Scientist: The target is an FHA domain-containing protein from Bradyrhizobium, possibly just one domain of it, and the binder is a 90-residue minibinder.

Target sequence: MIKHSTDGLLFFEGREIRIAAYSVSRTHAQIHAEGMGLLPIEFYITFDGFLTVAKSRLVWRWEDDISVIFERWLDIRQRLVIEDRAGFSRTDF

Starting design: SEEEIKKIKEKLLKLLEEDREKYNEAIDEFFDKELDKIDKNSLAYEKLRQLKNELKQIGKEAGEMSKEEIEVLIDVVLLKYNRVIKKIEQ

Predicted structure:
């Protein structure tokens, strides 16, 4: 296992999958995650708790590893309620 | 459920382009069925109420955003909705 990975979240349509990303650049990443199941061709990835979100496309998959490209980065920090960064991190919700 | 989330997302995206009043009504219908079951003093109630308002705010600001921004914002709100529902069911 490579020690230089970044934790992130892959999400689409109410589903979320915790991921470990390697070789992350502005345009692509290699990703490992257990329990992904079937993935759509396009989905979203965030590494910073929804402050920025990459609209992503699946390029290649082998078992629990995928290669993705980041088609577009969206900065949505000013559109979302900041409470999730400060308040909702409590264990209750 | 995942199917219910996909269905409401598609409905909201269509209504936002056609009729913002119906967009708001669909949000009310979707959220209020769960809010009616939950203790008004709970954290779950307050969180769902906030998410409901966030979806309506997306509609108010839609003219200032790209379709991609709108879609991802709706997905984020619906993801957070699902987190709350899963927590309640536990």
């Amino acid at each position: 296992m490579i020690k230089h990975s970044t934790d992130g979240l892959l999400f689409f349509e109410g589903r979320e999958i915790r991921i470990a990303a390697y070789s992350v650049s502005r345009t692509h990443a290699q990703i490992h995650a257990e329990g992904m199941g079937l993935l759509p061709i396009e989905f979203y990835i965030t590494f910073d708790g929804f402050l920025t979100v990459a609209k992503s496309r699946l390029v290649w998959r082998w078992e629990d590893d995928i290669s993705v490209i980041f088609e577009r980065w969206l900065d949505i920090r000013q559109r979302l309620v900041i409470e999730d960064r400060a308040g909702f991190s409590r264990t209750d919700f | 459920s995942e199917e219910e989330i996909k269905k409401i997302k598609e409905k909201l995206l269509k209504l936002l382009e056609e009729d913002r009043e119906k967009y708001n009504e669909a949000i009310d219908e979707f959220f209020d069925k769960e809010l009616d079951k939950i203790d008004k003093n709970s954290l779950a109630y307050e969180k769902l109420r906030q998410l409901k308002n966030e979806l309506k705010q997306i509609g108010k600001e839609a003219g200032e955003m790209s379709k991609e921004e709108i879609e991802v914002l709706i997905d984020v709100v619906l993801l957070k909705y699902n987190r709350v529902i899963k927590k309640i069911e536990q």

How does the binder sit?

Colleague: Every structure and binding outcome we discuss is a computational prediction, not a measurement. Helix 4 makes most of the contact. Its Val72, Leu73, Val76 and Leu79 cover a largely hydrophobic target surface that includes Phe11, Tyr44, Phe50, Ile76 and Leu80. Salt bridges join binder Glu61 to target Arg79, binder Glu68 to target Lys55 and Arg72, and binder Arg83 to target Glu16. Helix 1 rests against the target's Glu13 and Arg15.

Scientist: What does the first step, K80H, do?

Colleague: Predicted binding is stronger. In helix 4, Lys80 lies against target Phe50, and histidine keeps that contact while adding target Ile82. A compact ring may suit these nonpolar neighbours better than a charged chain. Binder Glu54 also gains a hydrogen bond to the target's Val81 backbone, and binder Val77 meets target Leu80. This becomes the current lead.

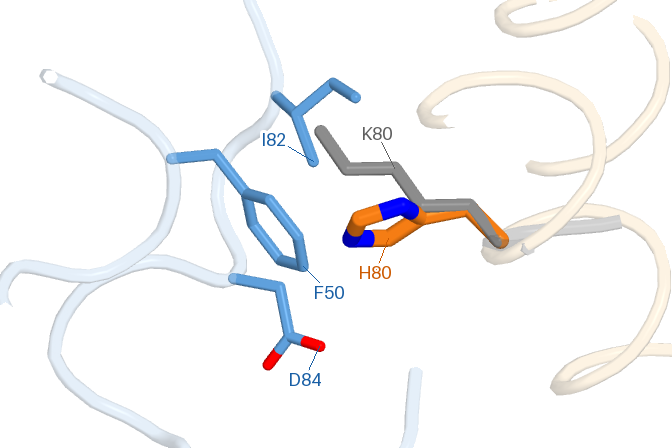
K80H beside target Phe50, Ile82 and Asp84, with the old side chain gray, the new one orange and target residues blue. Dashes in these pictures mark polar contacts in a single prediction; only those that persist from model to model count as bonds in the text.

Scientist: How about Q50I/E54K, in helix 3?

Colleague: Predicted binding is about the same. Ile50 reaches target Phe88, where glutamine has no lasting partner. Lys54 stays against target Leu80, but its backbone hydrogen bond goes to target Arg79 instead of Val81. The binder's Val77 and His80 lose their contacts with target Leu80 and Ile82, perhaps offsetting the gains. Neither edit is kept.

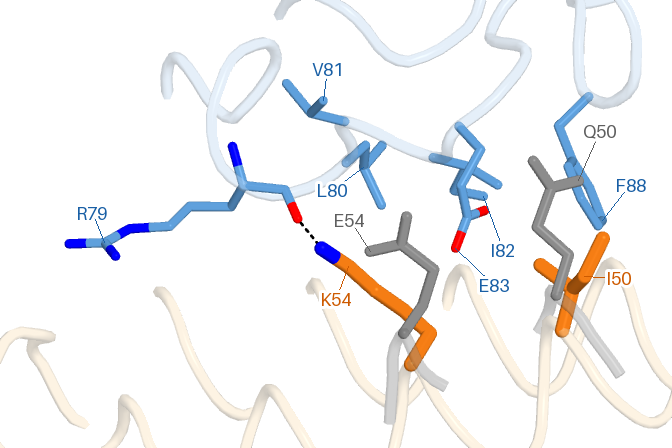
Q50I/E54K near target Arg79, Leu80, Val81 and Phe88.

Scientist: And D75L?

Colleague: Affinity is expected to hold steady, so the current lead stays. Asp75 in helix 4 touches only target Tyr44, whereas leucine also reaches Phe11 and Glu13. A nonpolar side chain fits beside aromatic rings, and binder Lys9 gains a salt bridge to target Glu13. However, other contacts go, including the hydrogen bond from binder Glu54.

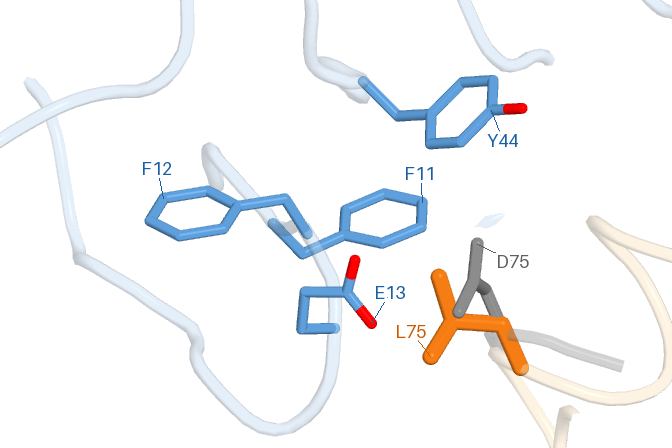
D75L with target Phe11, Phe12, Glu13 and Tyr44.

Scientist: What comes of A44V/Q50G?

Colleague: There is no real change in predicted binding. Neither helix 3 position holds a steady target contact before or after. Binder Glu54 loses its hydrogen bond to target Val81, apparently at little cost. The pair is left behind.

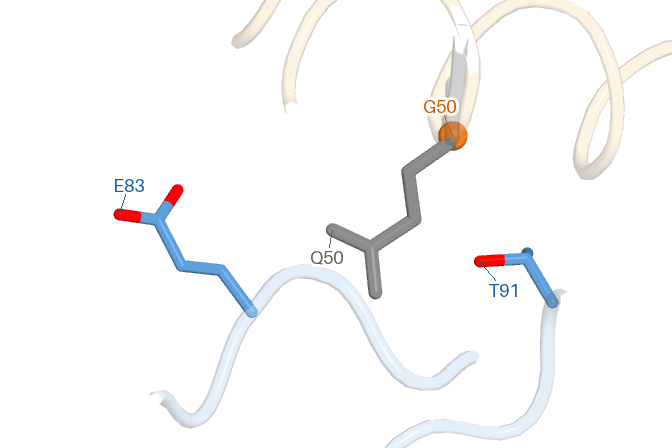
Q50G near target Glu83 and Thr91.

Scientist: What happens with L73F?

Colleague: It is expected to reduce affinity and is dropped. In helix 4, leucine and phenylalanine both meet target Ile76, Arg79 and Leu80. But binder Met65 loses target Arg79, and binder Val77 loses target Leu80. The larger, rigid ring may crowd this spot and push its neighbours away.

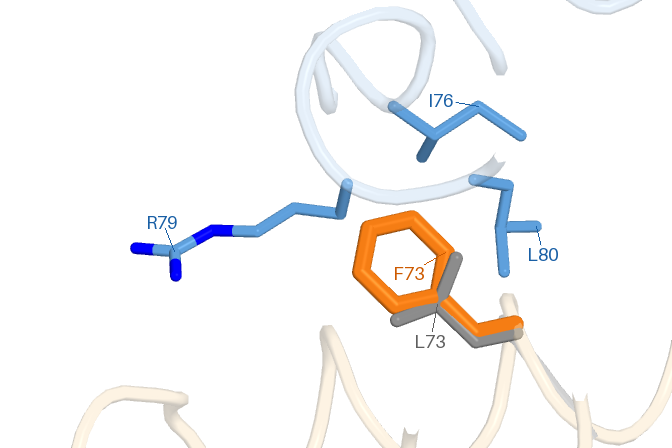
L73F against target Ile76, Arg79 and Leu80.

Scientist: Next is I5N/K9E/L43V/M65F. How does it fare?

Colleague: Predicted binding is much weaker. In helix 1, Asn5 only grazes target Glu13 and Gly14, which isoleucine rests against, and Glu9 brings a negative charge near that same Glu13. Position 43 stays out of contact. Phe65, in a loop, gives up methionine's contact with target Arg79, and binder Glu61 loses its salt bridge there. No single edit can be blamed, and none is kept.

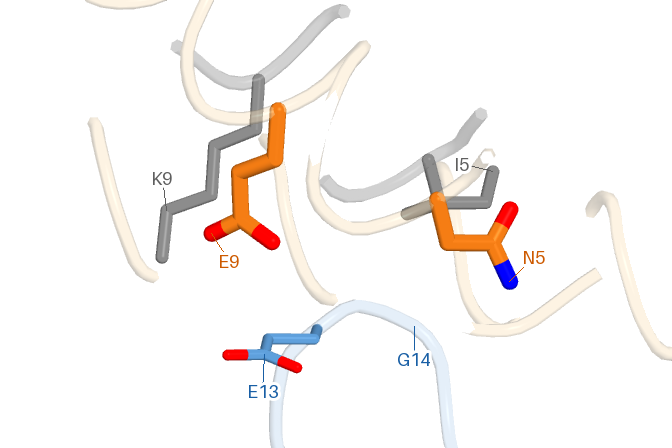
I5N/K9E beside target Glu13 and Gly14.

Scientist: What about E68F/E69H/L73F/L79Y, all in helix 4?

Colleague: This set is expected to reduce affinity sharply and is discarded. The binder has no reliable placement, so the new contacts are unknown. The edits remove Glu68's salt bridges to target Lys55 and Arg72, replace Glu69 near target Leu74, and enlarge both Leu73 and Leu79, the latter beside target Phe11 and Phe50. So many rings may simply not fit.

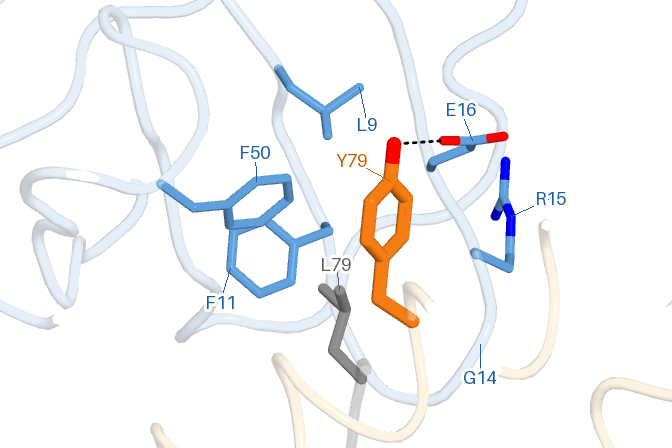
L79Y with target Phe11, Gly14, Glu16 and Phe50.

Scientist: And R83S/K87E, near the end of that helix?

Colleague: Predicted binding is far weaker, so the current lead stands. Ser83 touches target Phe93 but cannot replace arginine's salt bridge to target Glu16. Glu87 loses lysine's contact with Phe93. Together the edits make the binder more negative near acidic target residues, which is a plausible cause.

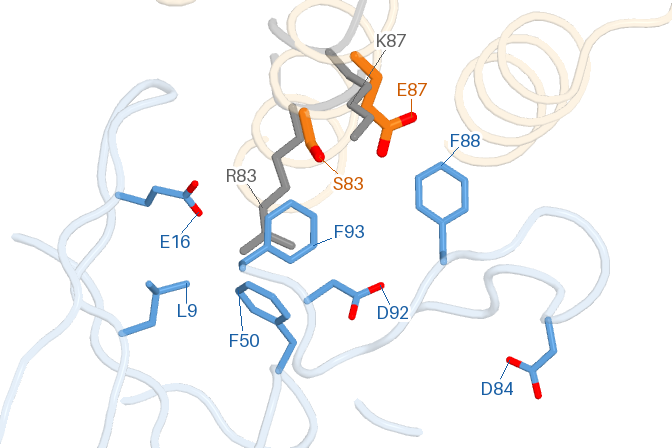
R83S/K87E near target Glu16, Asp92 and Phe93.

Scientist: What does K87Q do by itself?

Colleague: It leaves predicted binding essentially unchanged and is not kept. Glutamine also gives up target Phe93, so that contact seems dispensable. This points toward the loss of binder Arg83 as the trouble in the previous step, although the negative charge of Glu87 could contribute.

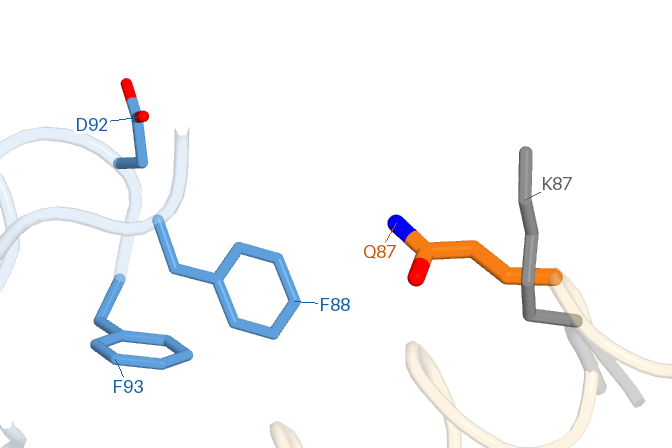
K87Q near target Phe88, Asp92 and Phe93.

Scientist: How does E61D/E68L/L79Q/K87R compare?

Colleague: A large drop in affinity is expected. The shorter Asp61 no longer pairs with target Arg79. Leu68 still touches target Lys55 and Arg72 but has no charge to offer them. Gln79 adds hydrogen bonds to target Glu16 and the backbone of Gly14 and Arg15, while Arg87 trades target Phe93 for Phe88. The new bonds may not repay the lost salt bridges and a polar group beside target Phe11. The set is dropped.

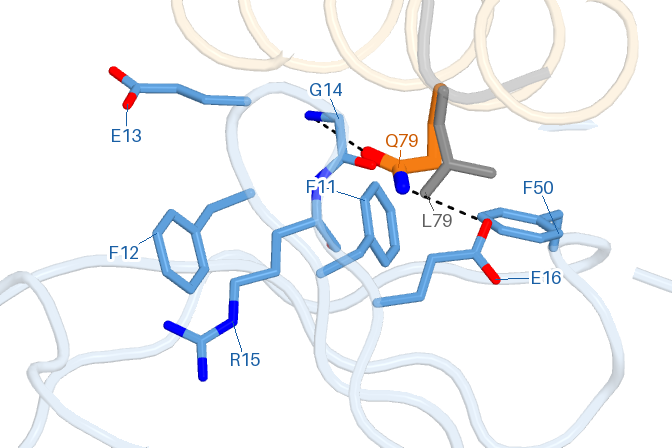
L79Q among target Phe11, Gly14, Arg15, Glu16 and Phe50.

Scientist: Then L43V/Q50N/E61W/E64L, in helix 3?

Colleague: Predicted binding is weaker, and these go no further. Val43 just brushes target Phe93, and Asn50 finds no partner. In the current lead, Glu61 and Glu64 both form salt bridges with target Arg79, but Trp61 loses contact and Leu64 hardly reaches it. Binder Glu69 pairs with that arginine instead, perhaps compensating only in part.

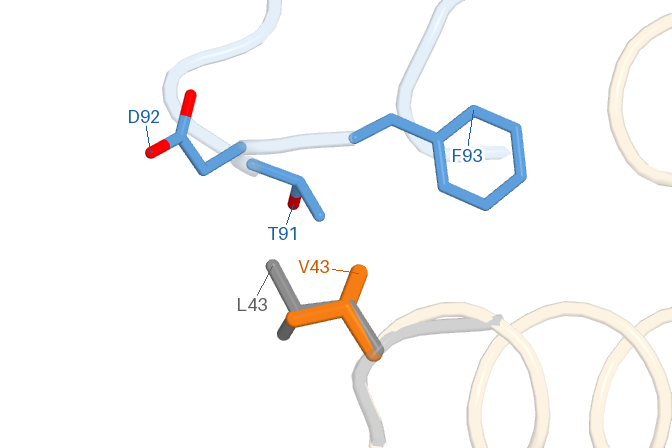
L43V near target Thr91, Asp92 and Phe93.

Scientist: What is the result of D75E?

Colleague: Expected affinity is much as before. The longer acid keeps target Tyr44, adds Phe12 and hydrogen bonds to the Glu13 backbone. Meanwhile, binder Glu2 loses a salt bridge to target Arg15, which may even things out. The current lead keeps aspartate.

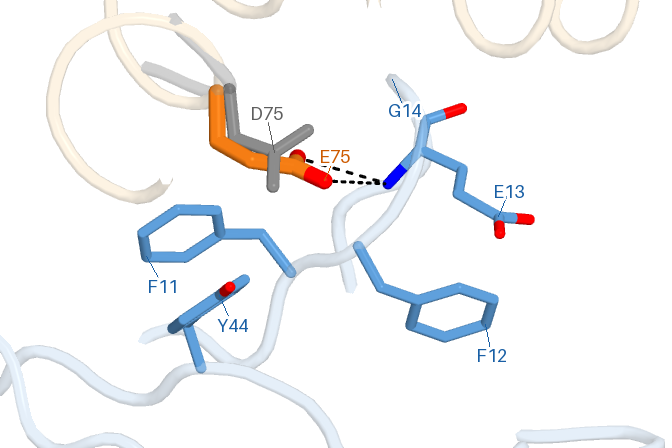
D75E with target Phe12, Glu13 and Tyr44.

Scientist: And E64N?

Colleague: Predicted binding stays level, and the edit is set aside. Asn64 retains a backbone hydrogen bond with target Arg79, but the salt bridge goes, as does binder Glu61's. Those pairings therefore look expendable here, which cautions against blaming earlier declines on them alone.

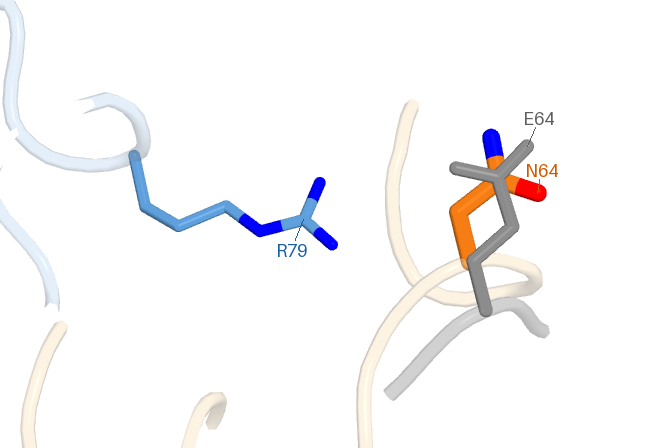
E64N beside target Arg79.

Scientist: What follows from E54D/E68V/L73K/K87F?

Colleague: Predicted binding is weaker by a wide margin. Asp54 keeps target Leu80 but loses the hydrogen bond to Val81. Val68 touches target Arg72 and Leu74, without glutamate's salt bridges. Lys73 retains only target Ile76 and brings positive charge near Arg79, while Phe87 stays against target Phe93. Every set replacing binder Glu68 so far fares badly, though none isolates it. The current lead is unchanged.

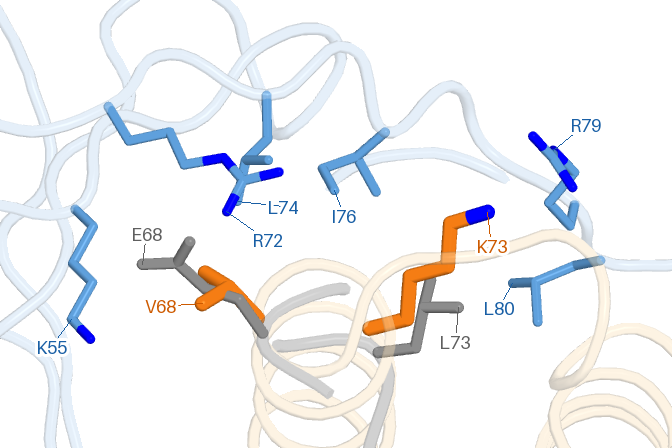
E68V/L73K with target Lys55, Arg72, Leu74, Ile76 and Arg79.

Scientist: How does Q50I/N53K/E54K/D75L turn out?

Colleague: The combination is expected to enhance affinity and becomes the current lead. The binder shifts its position. Leu75 extends beyond target Tyr44 to Phe11, Phe12 and Glu13, and binder Lys9 pairs with that Glu13. Lys54 hydrogen bonds to the target's Arg79 backbone in place of Val81's, while Ile50 and Lys53 have no persistent contacts. Q50I/E54K and D75L are neutral separately, so the gain could come from combining them, from N53K, or both.

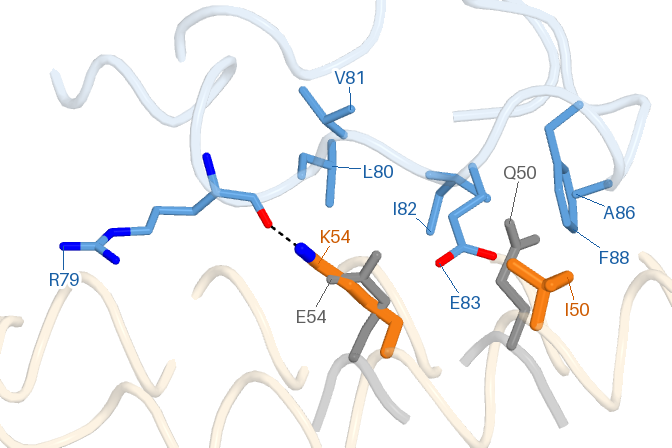
Q50I/E54K near target Arg79, Leu80, Val81 and Ile82.

Scientist: What about E34A/L73T on that design?

Colleague: Predicted binding is stronger, and both edits are carried forward. Position 34, in helix 2, is off the interface either way. Thr73 only skims target Ile76, Arg79 and Leu80, where leucine sits snugly. Binder Lys54 now also lies along target Arg79 and hydrogen bonds to the Val81 backbone, although binder Val76 loses target Leu80. A smaller residue at 73 may let helix 3 settle, but the contacts do not clearly explain the gain, and E34A may share in it.

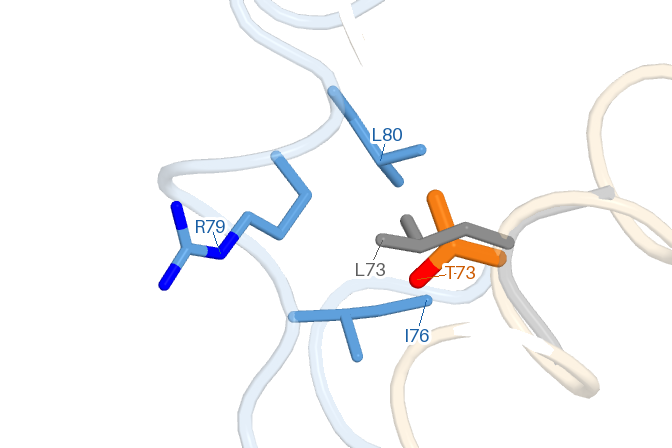
L73T beside target Ile76, Arg79 and Leu80.

Scientist: Which design is best overall?

Colleague: That last one, carrying E34A/Q50I/N53K/E54K/L73T/D75L/K80H. Its predicted binding is far stronger than the starting design's, and the interface is modelled with confidence.

Final design: SEEEIKKIKEKLLKLLEEDREKYNEAIDEFFDKALDKIDKNSLAYEKLRILKKKLKQIGKEAGEMSKEEIEVTILVVLLHYNRVIKKIEQ

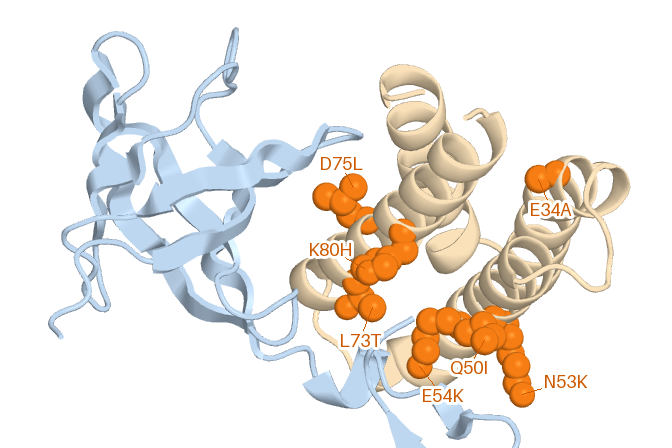
The final complex, with the target pale blue, the binder pale orange and side chains that differ from the start as orange spheres.

Scientist: So what does this target want from a binder?

Colleague: The predictions favor a nonpolar face on helix 4, with binder Val72, Leu75, Val76 and Leu79 covering the target surface around Phe11, Tyr44, Phe50 and Leu74. The best-supported single edit is histidine at binder position 80, beside target Phe50. In the final design, binder Ile50 meets target Ile82 and Phe93, and binder Lys54 reaches the backbone of target Arg79 and Val81, though these edits help only as part of a larger set.

Around that core, the predictions favor complementary charges: binder Glu68 facing target Lys55 and Arg72, and binder Arg83 facing target Glu16. Acids near target Arg79 fit too, but seem more negotiable. At binder position 73, threonine is part of the best design, while phenylalanine is predicted to weaken binding. Avoid bulk there, and be wary of replacing binder Glu68, Leu79 or Arg83, since every set that does so is predicted to bind much more weakly.